# Refining an antibody Fv against thioredoxin

The target is thioredoxin from a Bacteroidota bacterium, and its residues are written without a prefix.

Target sequence: MALELTDSNFKEEILDFEGISVVDFWAVWCGPCKMIGPIIQEIGEKYDQVKVGKLDVDNNPETAIEYGIRSIPTVLFLKNGEVVDRHVGTAPKTFFFEKVDSLLNS

Starting antibody Fv, heavy chain H: and light chain L:, each numbered sequentially: VH: EVKLLESGPGLVAPSESLSITCTISGFPFTEINVSWIRQPPGKGLEWLGVIFADGRKFFNSLFKSRLSITRDNSKSQVFLEMDSLQTDDTAMYYCAKLDENWVPDYWGQGTSVTVSS VL: EIVMTQSPKFMSTSIGDRVNITCKATQNVLALVTWYQQKPGQSPQALIFLASNRFTGVPARFTGSGSGTDFTLTINNVKSEDLADYFCLQAYDLPMTFGSGTKLEIK

A model of the two together, with the target as the first chain:
């Protein structure tokens, strides 16, 4: 459900996408990141029109550096390839769902 | 060290409104997210809502129709307003800092509110 | 809303004992659970976040475990200062909800 994003596919999958994207920046060593993945997957399941992806910052450092990812988990929200919000840390799923609803209605 | 201090009316008559002020020091107010939680006598804790540093708000749906949370950056204060109080709104009211993982990590001492005629 | 049911409601123990306090959620909350200690006359203090991580300054004798629906706070080598109420909190979905609480007394 959540697309595996890499330094090589990020432009095609996210930057060139017209619509709302939600991107989960994570790493294997990051315990709190394990809480975000399932919630991001639920977003993809609830919203057919929203593209969801995840990016391992250890394997894809170029994208992480480009977007200024200084701590994880970080969730980026993009509209038409432009970052419109971000959240560092965990949060209840309603926090993420309400953010997506807001972006879809703007 | 972050400090939060609640100040409220103590006693409120039924059907009246409640106003509690949370004053924050020891942390950049422009970066603090503040949550309100209450504890009725002899009962557990109830989460009421949160106001983020950027002004976004989230409420417990059970209270949303009667509840307002606002902030004043110039005074380093957050305000809880609650309308139409009844006796079961009697509780200790707390403000707490919400960390990046939605954990209330630093709590005020609380202010007691009694709703009685 | 997600209900967090704690057990036992009341526990009396001796200094040096090992204590387990459980919290059961009505649905999967992943590991988005926090444990609190509330000593008599005080506001709550956070002990454990994300089910198993101690906050800075929390003694190592406090440990948390579990995921999904079943969570445990363990107090090893109980001390007199551990006399308190203990609460879990889930942050998986709004409203965030606290557990019913466990009162720990020391014999």
């Amino acid at each position: 459900m959540a697309l595996e994003l890499t330094d090589s596919n990020f432009k095609e999958e996210i930057l060139d996408f017209e619509g709302i994207s939600v991107v989960d920046f994570w790493a294997v060593w990051c315990g709190p990141c394990k809480m975000i993945g399932p919630i991001i997957q639920e977003i993809g399941e609830k919203y057919d029109q929203v593209k969801v992806g995840k990016l391992d910052v250890d394997n894809n450092p170029e994208t992480a550096i480009e977007y200024g990812i200084r701590s994880i988990p970080t969730v980026l929200f993009l509209k038409n390839g432009e970052v419109v919000d971000r959240h560092v840390g965990t949060a209840p799923k309603t926090f993420f769902f309400e953010k997506v609803d807001s972006l879809l209605n703007s | 060290e972050v400090k939060l201090l609640e100040s409220g009316p103590g006693l409120v008559a039924p059907s009246e409104s409640l106003s509690i002020t949370c004053t924050i020091s020891g942390f950049p107010f422009t970066e603090i997210n503040v949550s309100w939680i209450r504890q009725p006598p002899g009962k557990g804790l109830e989460w009421l809502g949160v106001i983020f540093a950027d002004g976004r708000k989230f409420f417990n749906s059970l209270f949303k129709s009667r509840l307002s949370i606002t902030r004043d950056n110039s005074k380093s204060q957050v305000f809880l307003e609650m309308d139409s109080l009844q006796t079961d709104d009697t509780a200790m009211y707390y403000c707490a800092k919400l960390d990046e993982n939605w954990v209330p990590d630093y709590w005020g001492q609380g202010t007691s509110v009694t709703v009685s005629s | 809303e997600i209900v967090m049911t704690q057990s036992p409601k009341f526990m009396s123990t001796s200094i040096g004992d090992r204590v387990n306090i459980t919290c059961k959620a009505t649905q999967n909350v992943l590991a988005l659970v926090t444990w609190y200690q509330q000593k008599p006359g005080q506001s709550p203090q956070a002990l454990i976040f994300l089910a198993s991580n101690r906050f800075t300054g929390v003694p190592a004798r406090f440990t948390g475990s579990g995921s999904g629906t079943d969570f445990t706070l363990t107090i090893n080598n109980v001390k007199s200062e551990d006399l308190a109420d203990y609460f879990c909190l889930q942050a998986y979905d709004l409203p965030m909800t606290f557990g019913s609480g466990t009162k720990l007394e020391i014999k």

All the structures here, and the direction of every change in binding, are computed predictions that no measurement has confirmed.

## 1. L:D93P

Introduce L:D93P and what you get is a steep predicted decline in binding, so the starting design remains the running best. L:D93 sits in CDR-L3, where it lies against the target's K93 and hydrogen-bonds to T94. The model gives no trustworthy placement for the proline variant, so its new contacts can't be read. A likely reason for the drop is that proline has neither the negative charge that suits K93 nor a polar group to offer T94.

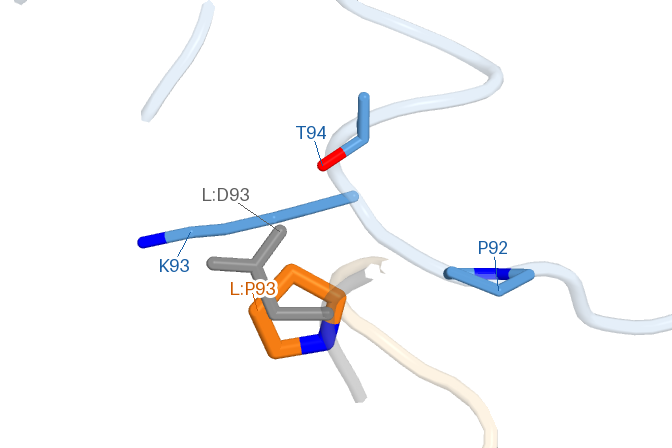
L:D93P laid onto the earlier design's pose, with the old side chain gray, the new one orange and the target's P92, K93 and T94 blue. Here and below, any dashes link polar atoms that lie close in one sampled model; some don't hold up in repeat predictions, and the text doesn't count them.

## 2. H:E100Q/L:L94D

The H:E100Q/L:L94D variant is likely to bind the target far less avidly than the running best, and neither edit is kept. H:E100, in CDR-H3, only grazes the target's H87, V88, G89 and T90. L:L94, in CDR-L3, does more: its side chain rests on P92 and T94, and its backbone hydrogen-bonds to T94. The variant's pose is too uncertain to compare. Putting a charge where leucine made nonpolar contact may be the costlier change, but the two edits were not separated.

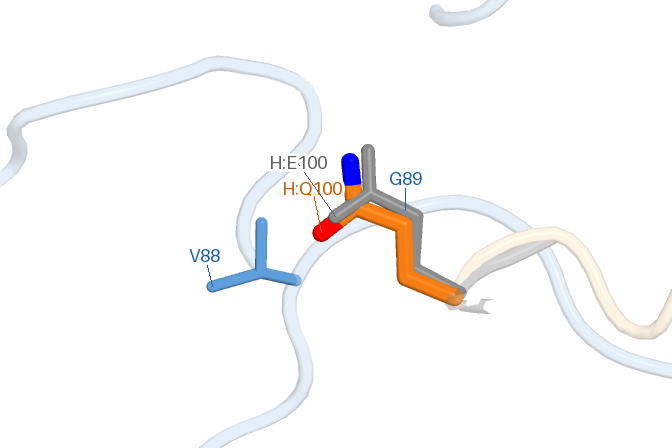
H:E100Q beside the target's V88 and G89.

## 3. L:Y92S/L:D93E

When L:Y92S/L:D93E is introduced into the running best, predicted binding to the target declines sharply, and the starting design stands. In CDR-L3, L:Y92 covers the target's K93, shares a backbone-to-backbone hydrogen bond with it and makes another hydrogen bond to E42. Its neighbor L:D93 contacts K93 and T94. Again the variant has no reliable pose. Glutamate keeps the negative charge, while serine gives up the whole aromatic ring, so the loss at L:Y92 is the more suspect, though this pair can't prove it.

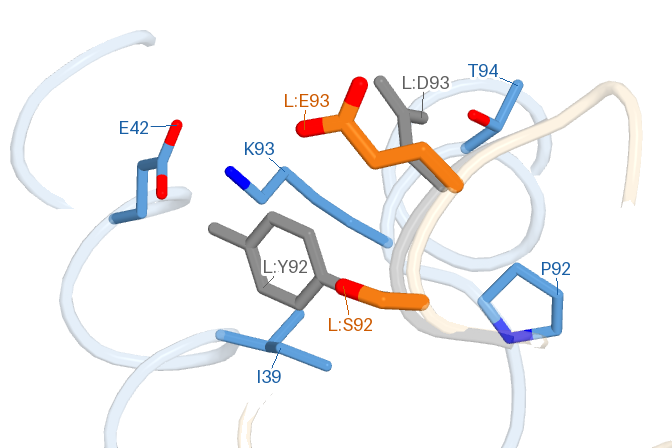
L:Y92S and L:D93E beside the target's I39, E42, P92, K93 and T94.

## 4. L:A31G

L:A31G on the target: probable improvement, and the edit is carried forward. L:A31 lies in CDR-L1 against the target's M35. Glycine leaves only a faint contact there, yet the neighborhood gains: L:L30 and L:Y92 both now reach I39. L:D93 gives up its packing on K93 in exchange. The inference is that a smaller residue at this spot leaves room for larger neighbors to settle onto the target's nonpolar surface.

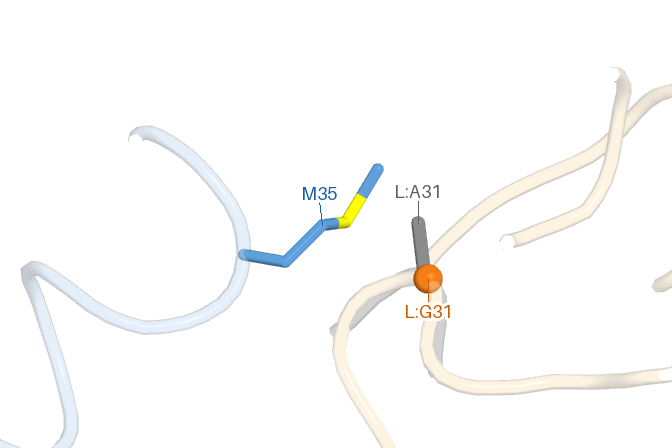
L:A31G beside the target's M35.

## 5. H:F58G/L:G31V/L:L50N/L:L94I

Regarding the target, the H:F58G/L:G31V/L:L50N/L:L94I variant was a far worse binder than the running best by prediction, so all four edits are dropped. Beforehand, H:F58 in CDR-H2 covers the target's F95 and E98, L:L50 in CDR-L2 touches P32, M35 and T90, and L:L94 rests on P92 and T94. L:G31 hardly meets M35. The variant's pose can't be trusted. Two of the edits strip nonpolar bulk from the interface and a third puts bulk back at L:31, but nothing here shows which one matters most.

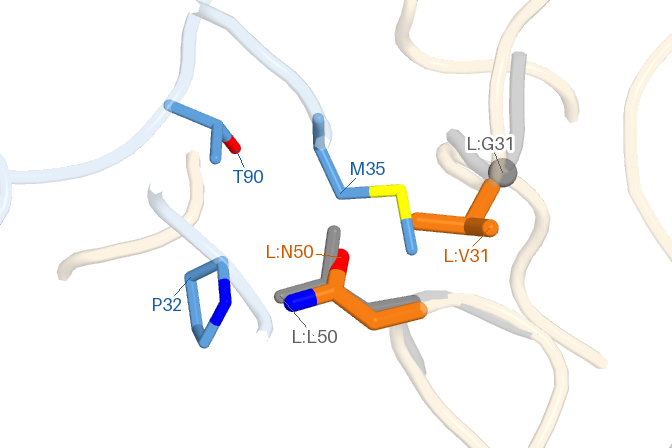
L:L50N and L:G31V laid onto the earlier design's pose, beside the target's P32, M35 and T90.

## 6. H:E100K/H:N101Y

Introduce H:E100K/H:N101Y and what you get is a predicted improvement in binding; both edits join the running best. In CDR-H3, H:E100 had made only glancing contact, whereas H:K100 lies on the target's G89 and forms a backbone-to-backbone hydrogen bond with T90. H:N101 had gripped T90 through its side chain and backbone. H:Y101 keeps the backbone bond, gives up the side-chain ones and spreads over P32 as well as T90. H:R56 loses its salt bridge with D85. The added contact surface may explain the gain, but the credit can't be divided.

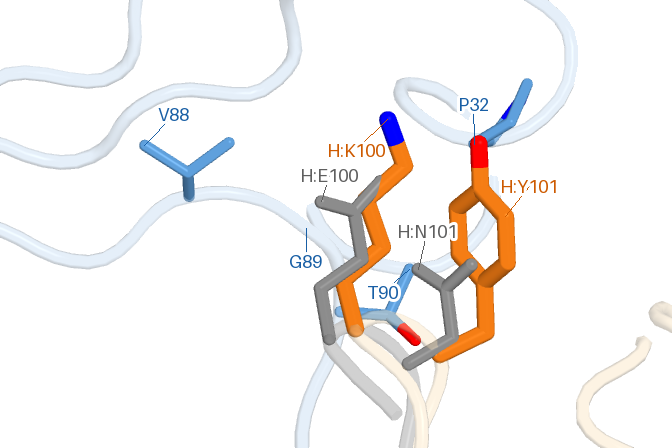
H:E100K and H:N101Y beside the target's P32, V88, G89 and T90.

## 7. L:Y92N

The L:Y92N variant is likely to bind the target far less avidly than the running best, which stays as it was. This time the position is tested alone. L:Y92 covers the target's I39 and K93 and shares a backbone-to-backbone hydrogen bond with K93. Asparagine keeps that bond but loses the side-chain packing, and L:D93 loses a hydrogen bond to the backbone of T94. Since the backbone bond survives, the aromatic ring itself is probably what counts, which fits the poor showing of serine here in trial 3.

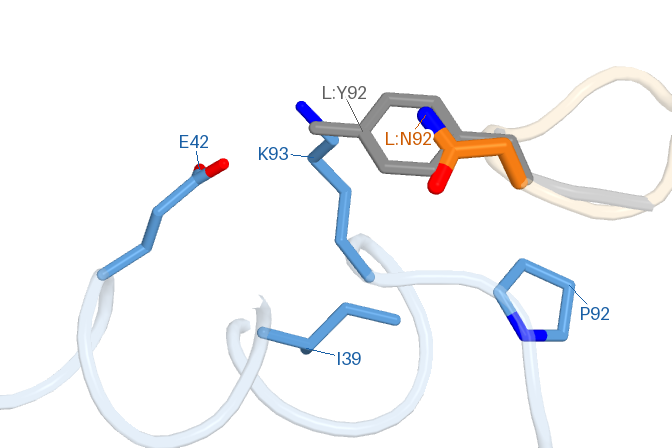
L:Y92N beside the target's I39, E42, P92 and K93.

## 8. H:T30S/H:K100E/H:Y101N/H:D105E

When H:T30S/H:K100E/H:Y101N/H:D105E is introduced into the running best, predicted binding to the target falls heavily, and none of it is kept. H:T30 in CDR-H1 and H:D105 in CDR-H3 have no lasting contact with the target before or after. H:E100 is back to skimming the target's surface, without lysine's packing on G89 or its backbone bond to T90. H:N101 trades the reach to P32 for side-chain hydrogen bonds to T90. The H:R56 salt bridge with D85 returns, evidently without rescuing the variant. The result mirrors trial 6, but four edits moved together.

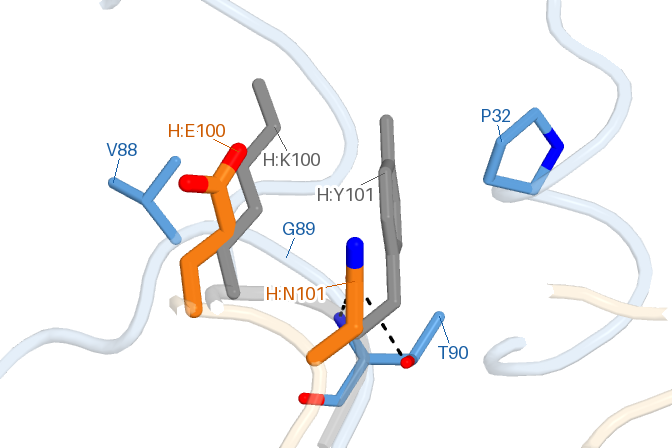
H:Y101N and H:K100E beside the target's P32, V88, G89 and T90.

## 9. H:T30S

H:T30S on the target: probable wash, and the running best keeps its threonine. Neither residue has a steady contact with the target, and swapping one small hydroxyl side chain for another is a mild change. The salt bridge from H:R56 to D85 appears here too, as does a backbone hydrogen bond from L:L94 to T94, with no predicted benefit. H:T30S is therefore an unlikely cause of the fall in trial 8, which leaves the other three edits under suspicion.

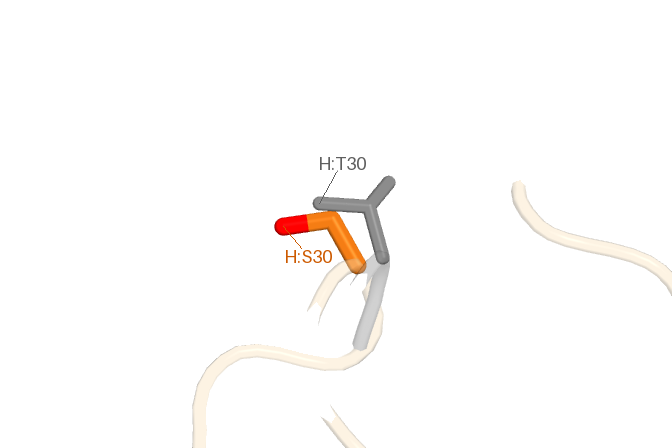
H:T30S, with no target residue close enough to be drawn.

## 10. H:F52L/H:A53S/H:Y101N/L:A91L

Regarding the target, the H:F52L/H:A53S/H:Y101N/L:A91L variant was a better binder than the running best by prediction, and all four edits are carried forward. In CDR-H2, H:L52 still rests on the target's F95, as phenylalanine did, while H:S53 makes no steady contact. L:L91, in CDR-L3, brushes A91 and P92 just as alanine had. H:N101 leaves P32 and hydrogen-bonds through its side chain to T90. H:F58 now also touches T94, though H:K100 loses its backbone bond to T90. These contacts don't single out a cause.

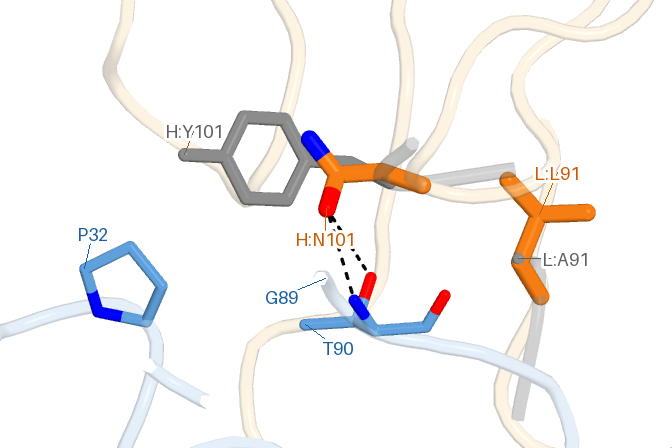
H:Y101N and L:A91L beside the target's P32, G89 and T90.

## 11. H:F58M

Introduce H:F58M and what you get is no clear shift in predicted binding, so the running best keeps phenylalanine. H:F58 packs against the target's T94, F95 and E98; methionine still covers F95 and E98 but lets go of T94. Elsewhere, L:L50 picks up M35, while H:N101 no longer packs on T90. Methionine is also large and nonpolar, which probably explains why it can stand in. The ring does not seem essential here, unlike at L:Y92.

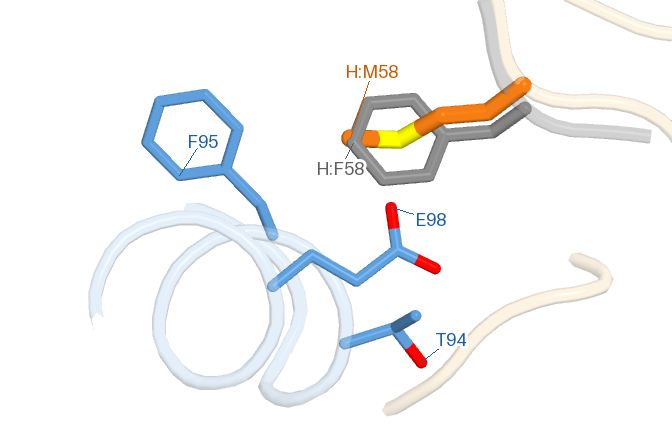
H:F58M beside the target's T94, F95 and E98.

## 12. L:L50I

The L:L50I variant is likely to bind the target about as well as the running best, and leucine stays. L:L50 sits on the target's P32; isoleucine does the same and adds M35. L:Y92 regains a hydrogen bond to E42, and H:N101 again stops packing on T90. Leucine and isoleucine are similar in size and equally nonpolar, so a near-tie is unsurprising. The extra contacts bring no visible predicted gain.

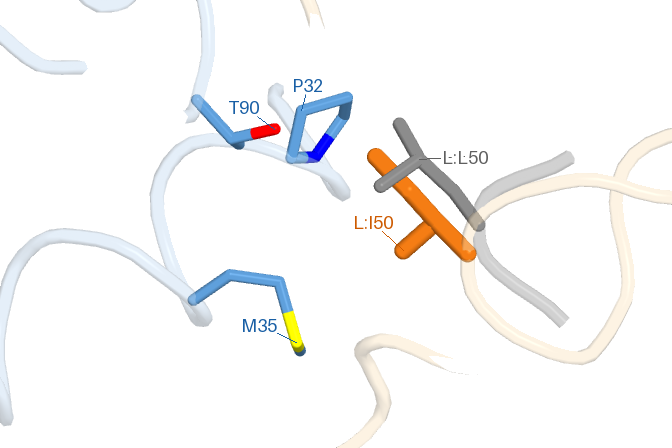
L:L50I beside the target's P32, M35 and T90.

## 13. H:L52F/L:L91A

When H:L52F/L:L91A is introduced into the running best, predicted binding to the target declines steeply, so both leucines stay. The edits restore two starting residues, and their own contacts look unchanged: H:F52 still packs on the target's F95, and L:A91 still just brushes A91 and P92. Losses appear nearby, where H:F58 leaves T94 and L:D93 drops a hydrogen bond to the T94 backbone. The contacts don't fully explain so large a fall. It does suggest that at least one of these leucines contributed to the gain in trial 10.

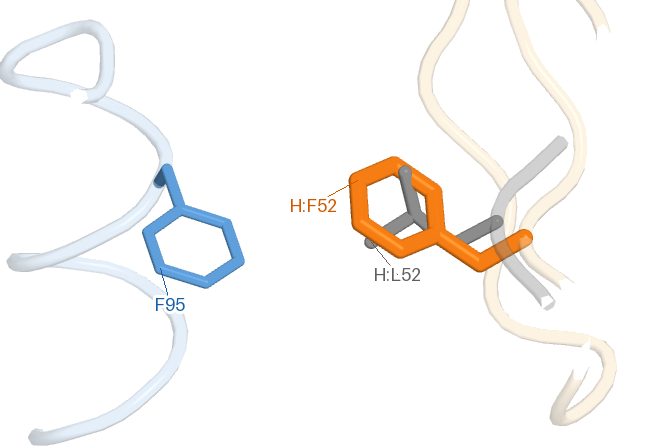
H:L52F beside the target's F95.

## 14. H:L52F/H:R56K/H:N101I/L:D93S

H:L52F/H:R56K/H:N101I/L:D93S on the target: probable impairment, plain rather than drastic, and nothing is kept. H:F52 and H:K56 have no steady contact, whereas H:L52 and H:R56 both lay on the target's F95. H:I101 still packs on T90 but can't hydrogen-bond through its side chain as asparagine did. L:S93 only skims P92, K93 and T94, without aspartate's charge or its hydrogen bonds to T94. Lost polar pairing is a reasonable suspect, shared among four edits.

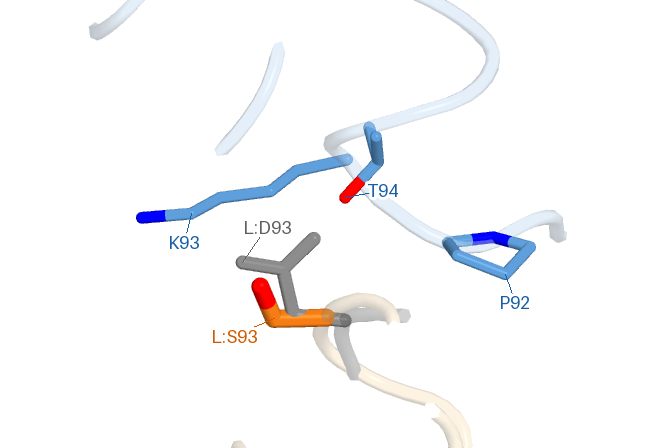
L:D93S beside the target's P92, K93 and T94.

## 15. H:R56Q/H:N101S

Regarding the target, the H:R56Q/H:N101S variant was about as good a binder as the running best by prediction, which therefore stays. H:S101 reproduces everything H:N101 did: packing on the target's T90 and side-chain hydrogen bonds to it, including one to its backbone. H:Q56 merely skims F95, E98 and K99, where arginine had packed on F95 with its positive charge close to that of K99. Serine, also small and polar, probably replaces asparagine well, though two offsetting effects can't be excluded.

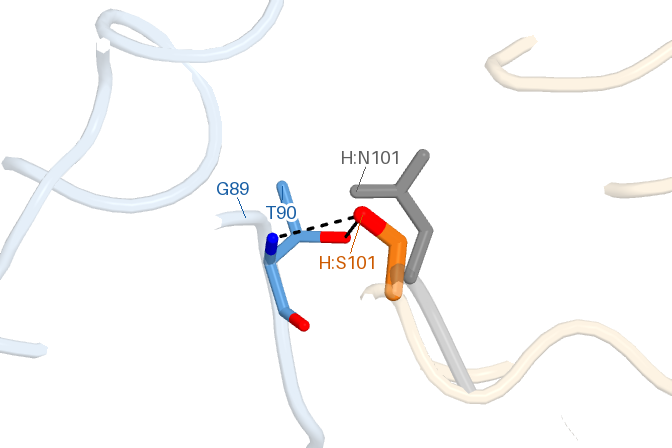
H:N101S beside the target's G89 and T90.

## 16. H:W102M/L:L50N

Introduce H:W102M/L:L50N and what you get is a plain predicted decline in binding, and neither edit is kept. In CDR-H3, H:W102 packs on the target's A91, P92 and F95, and methionine touches the same three. L:N50 has only weak contact with P32, M35 and T90, where leucine sat firmly on P32. A polar side chain suits that nonpolar patch poorly, which may account for some of the loss. Losing tryptophan's broad ring may account for the rest.

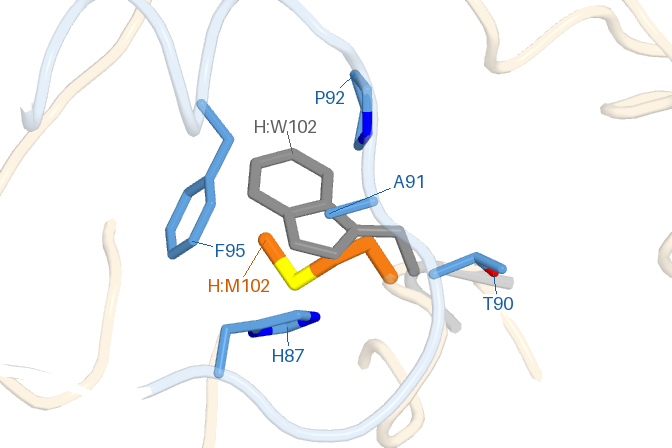
H:W102M beside the target's H87, T90, A91, P92 and F95.

The overall best is the variant from trial 10, predicted to bind far better than the starting design. It differs from the start by H:F52L, H:A53S, H:E100K, L:A31G and L:A91L; H:101 is asparagine again.

Final design: VH: EVKLLESGPGLVAPSESLSITCTISGFPFTEINVSWIRQPPGKGLEWLGVILSDGRKFFNSLFKSRLSITRDNSKSQVFLEMDSLQTDDTAMYYCAKLDKNWVPDYWGQGTSVTVSS VL: EIVMTQSPKFMSTSIGDRVNITCKATQNVLGLVTWYQQKPGQSPQALIFLASNRFTGVPARFTGSGSGTDFTLTINNVKSEDLADYFCLQLYDLPMTFGSGTKLEIK

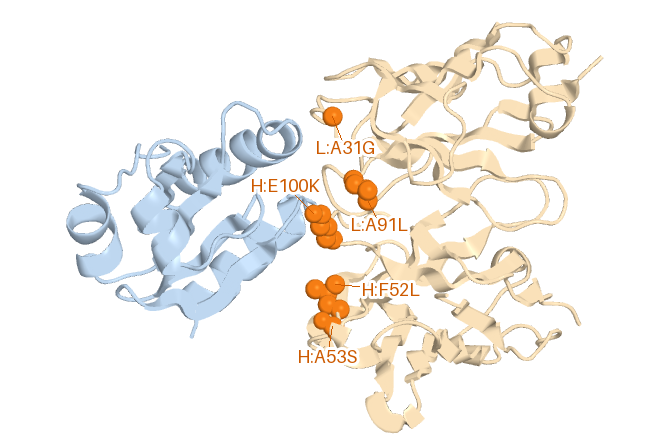
The whole final complex, with the target pale blue, the binder pale orange and the side chains that differ from the start shown as orange spheres.

## What this target wants from a binder

The predictions favor a nonpolar surface edged with well-placed polar groups. The clearest single requirement is tyrosine at L:92, over the target's I39 and K93: asparagine alone fails there, even with its backbone bond intact. Next to it, L:93 favors aspartate, facing K93 and T94. Proline alone is heavily penalized, and glutamate and serine appear only in losing combinations.

Around F95, H:58 wants a large nonpolar side chain, either phenylalanine or methionine. Leucine at H:52 and L:91 is favored as a pair, though their shares are unknown. L:50, over P32, accepts leucine or isoleucine, while asparagine appears only in variants that lose. Tryptophan at H:102 and leucine at L:94 are best kept, on less certain evidence, since each was changed only alongside other edits. At L:31, glycine beats alanine, so bulk is best avoided there.

Facing T90, H:101 does well with a small polar residue, asparagine or serine. Tyrosine also served in an earlier background, so the choice depends on its neighbors. Lysine at H:100 is present in every improved design from trial 6 onward but was never tested alone. The salt bridge from H:56 to D85 comes and goes without tracking predicted binding, and is a poor goal to design toward.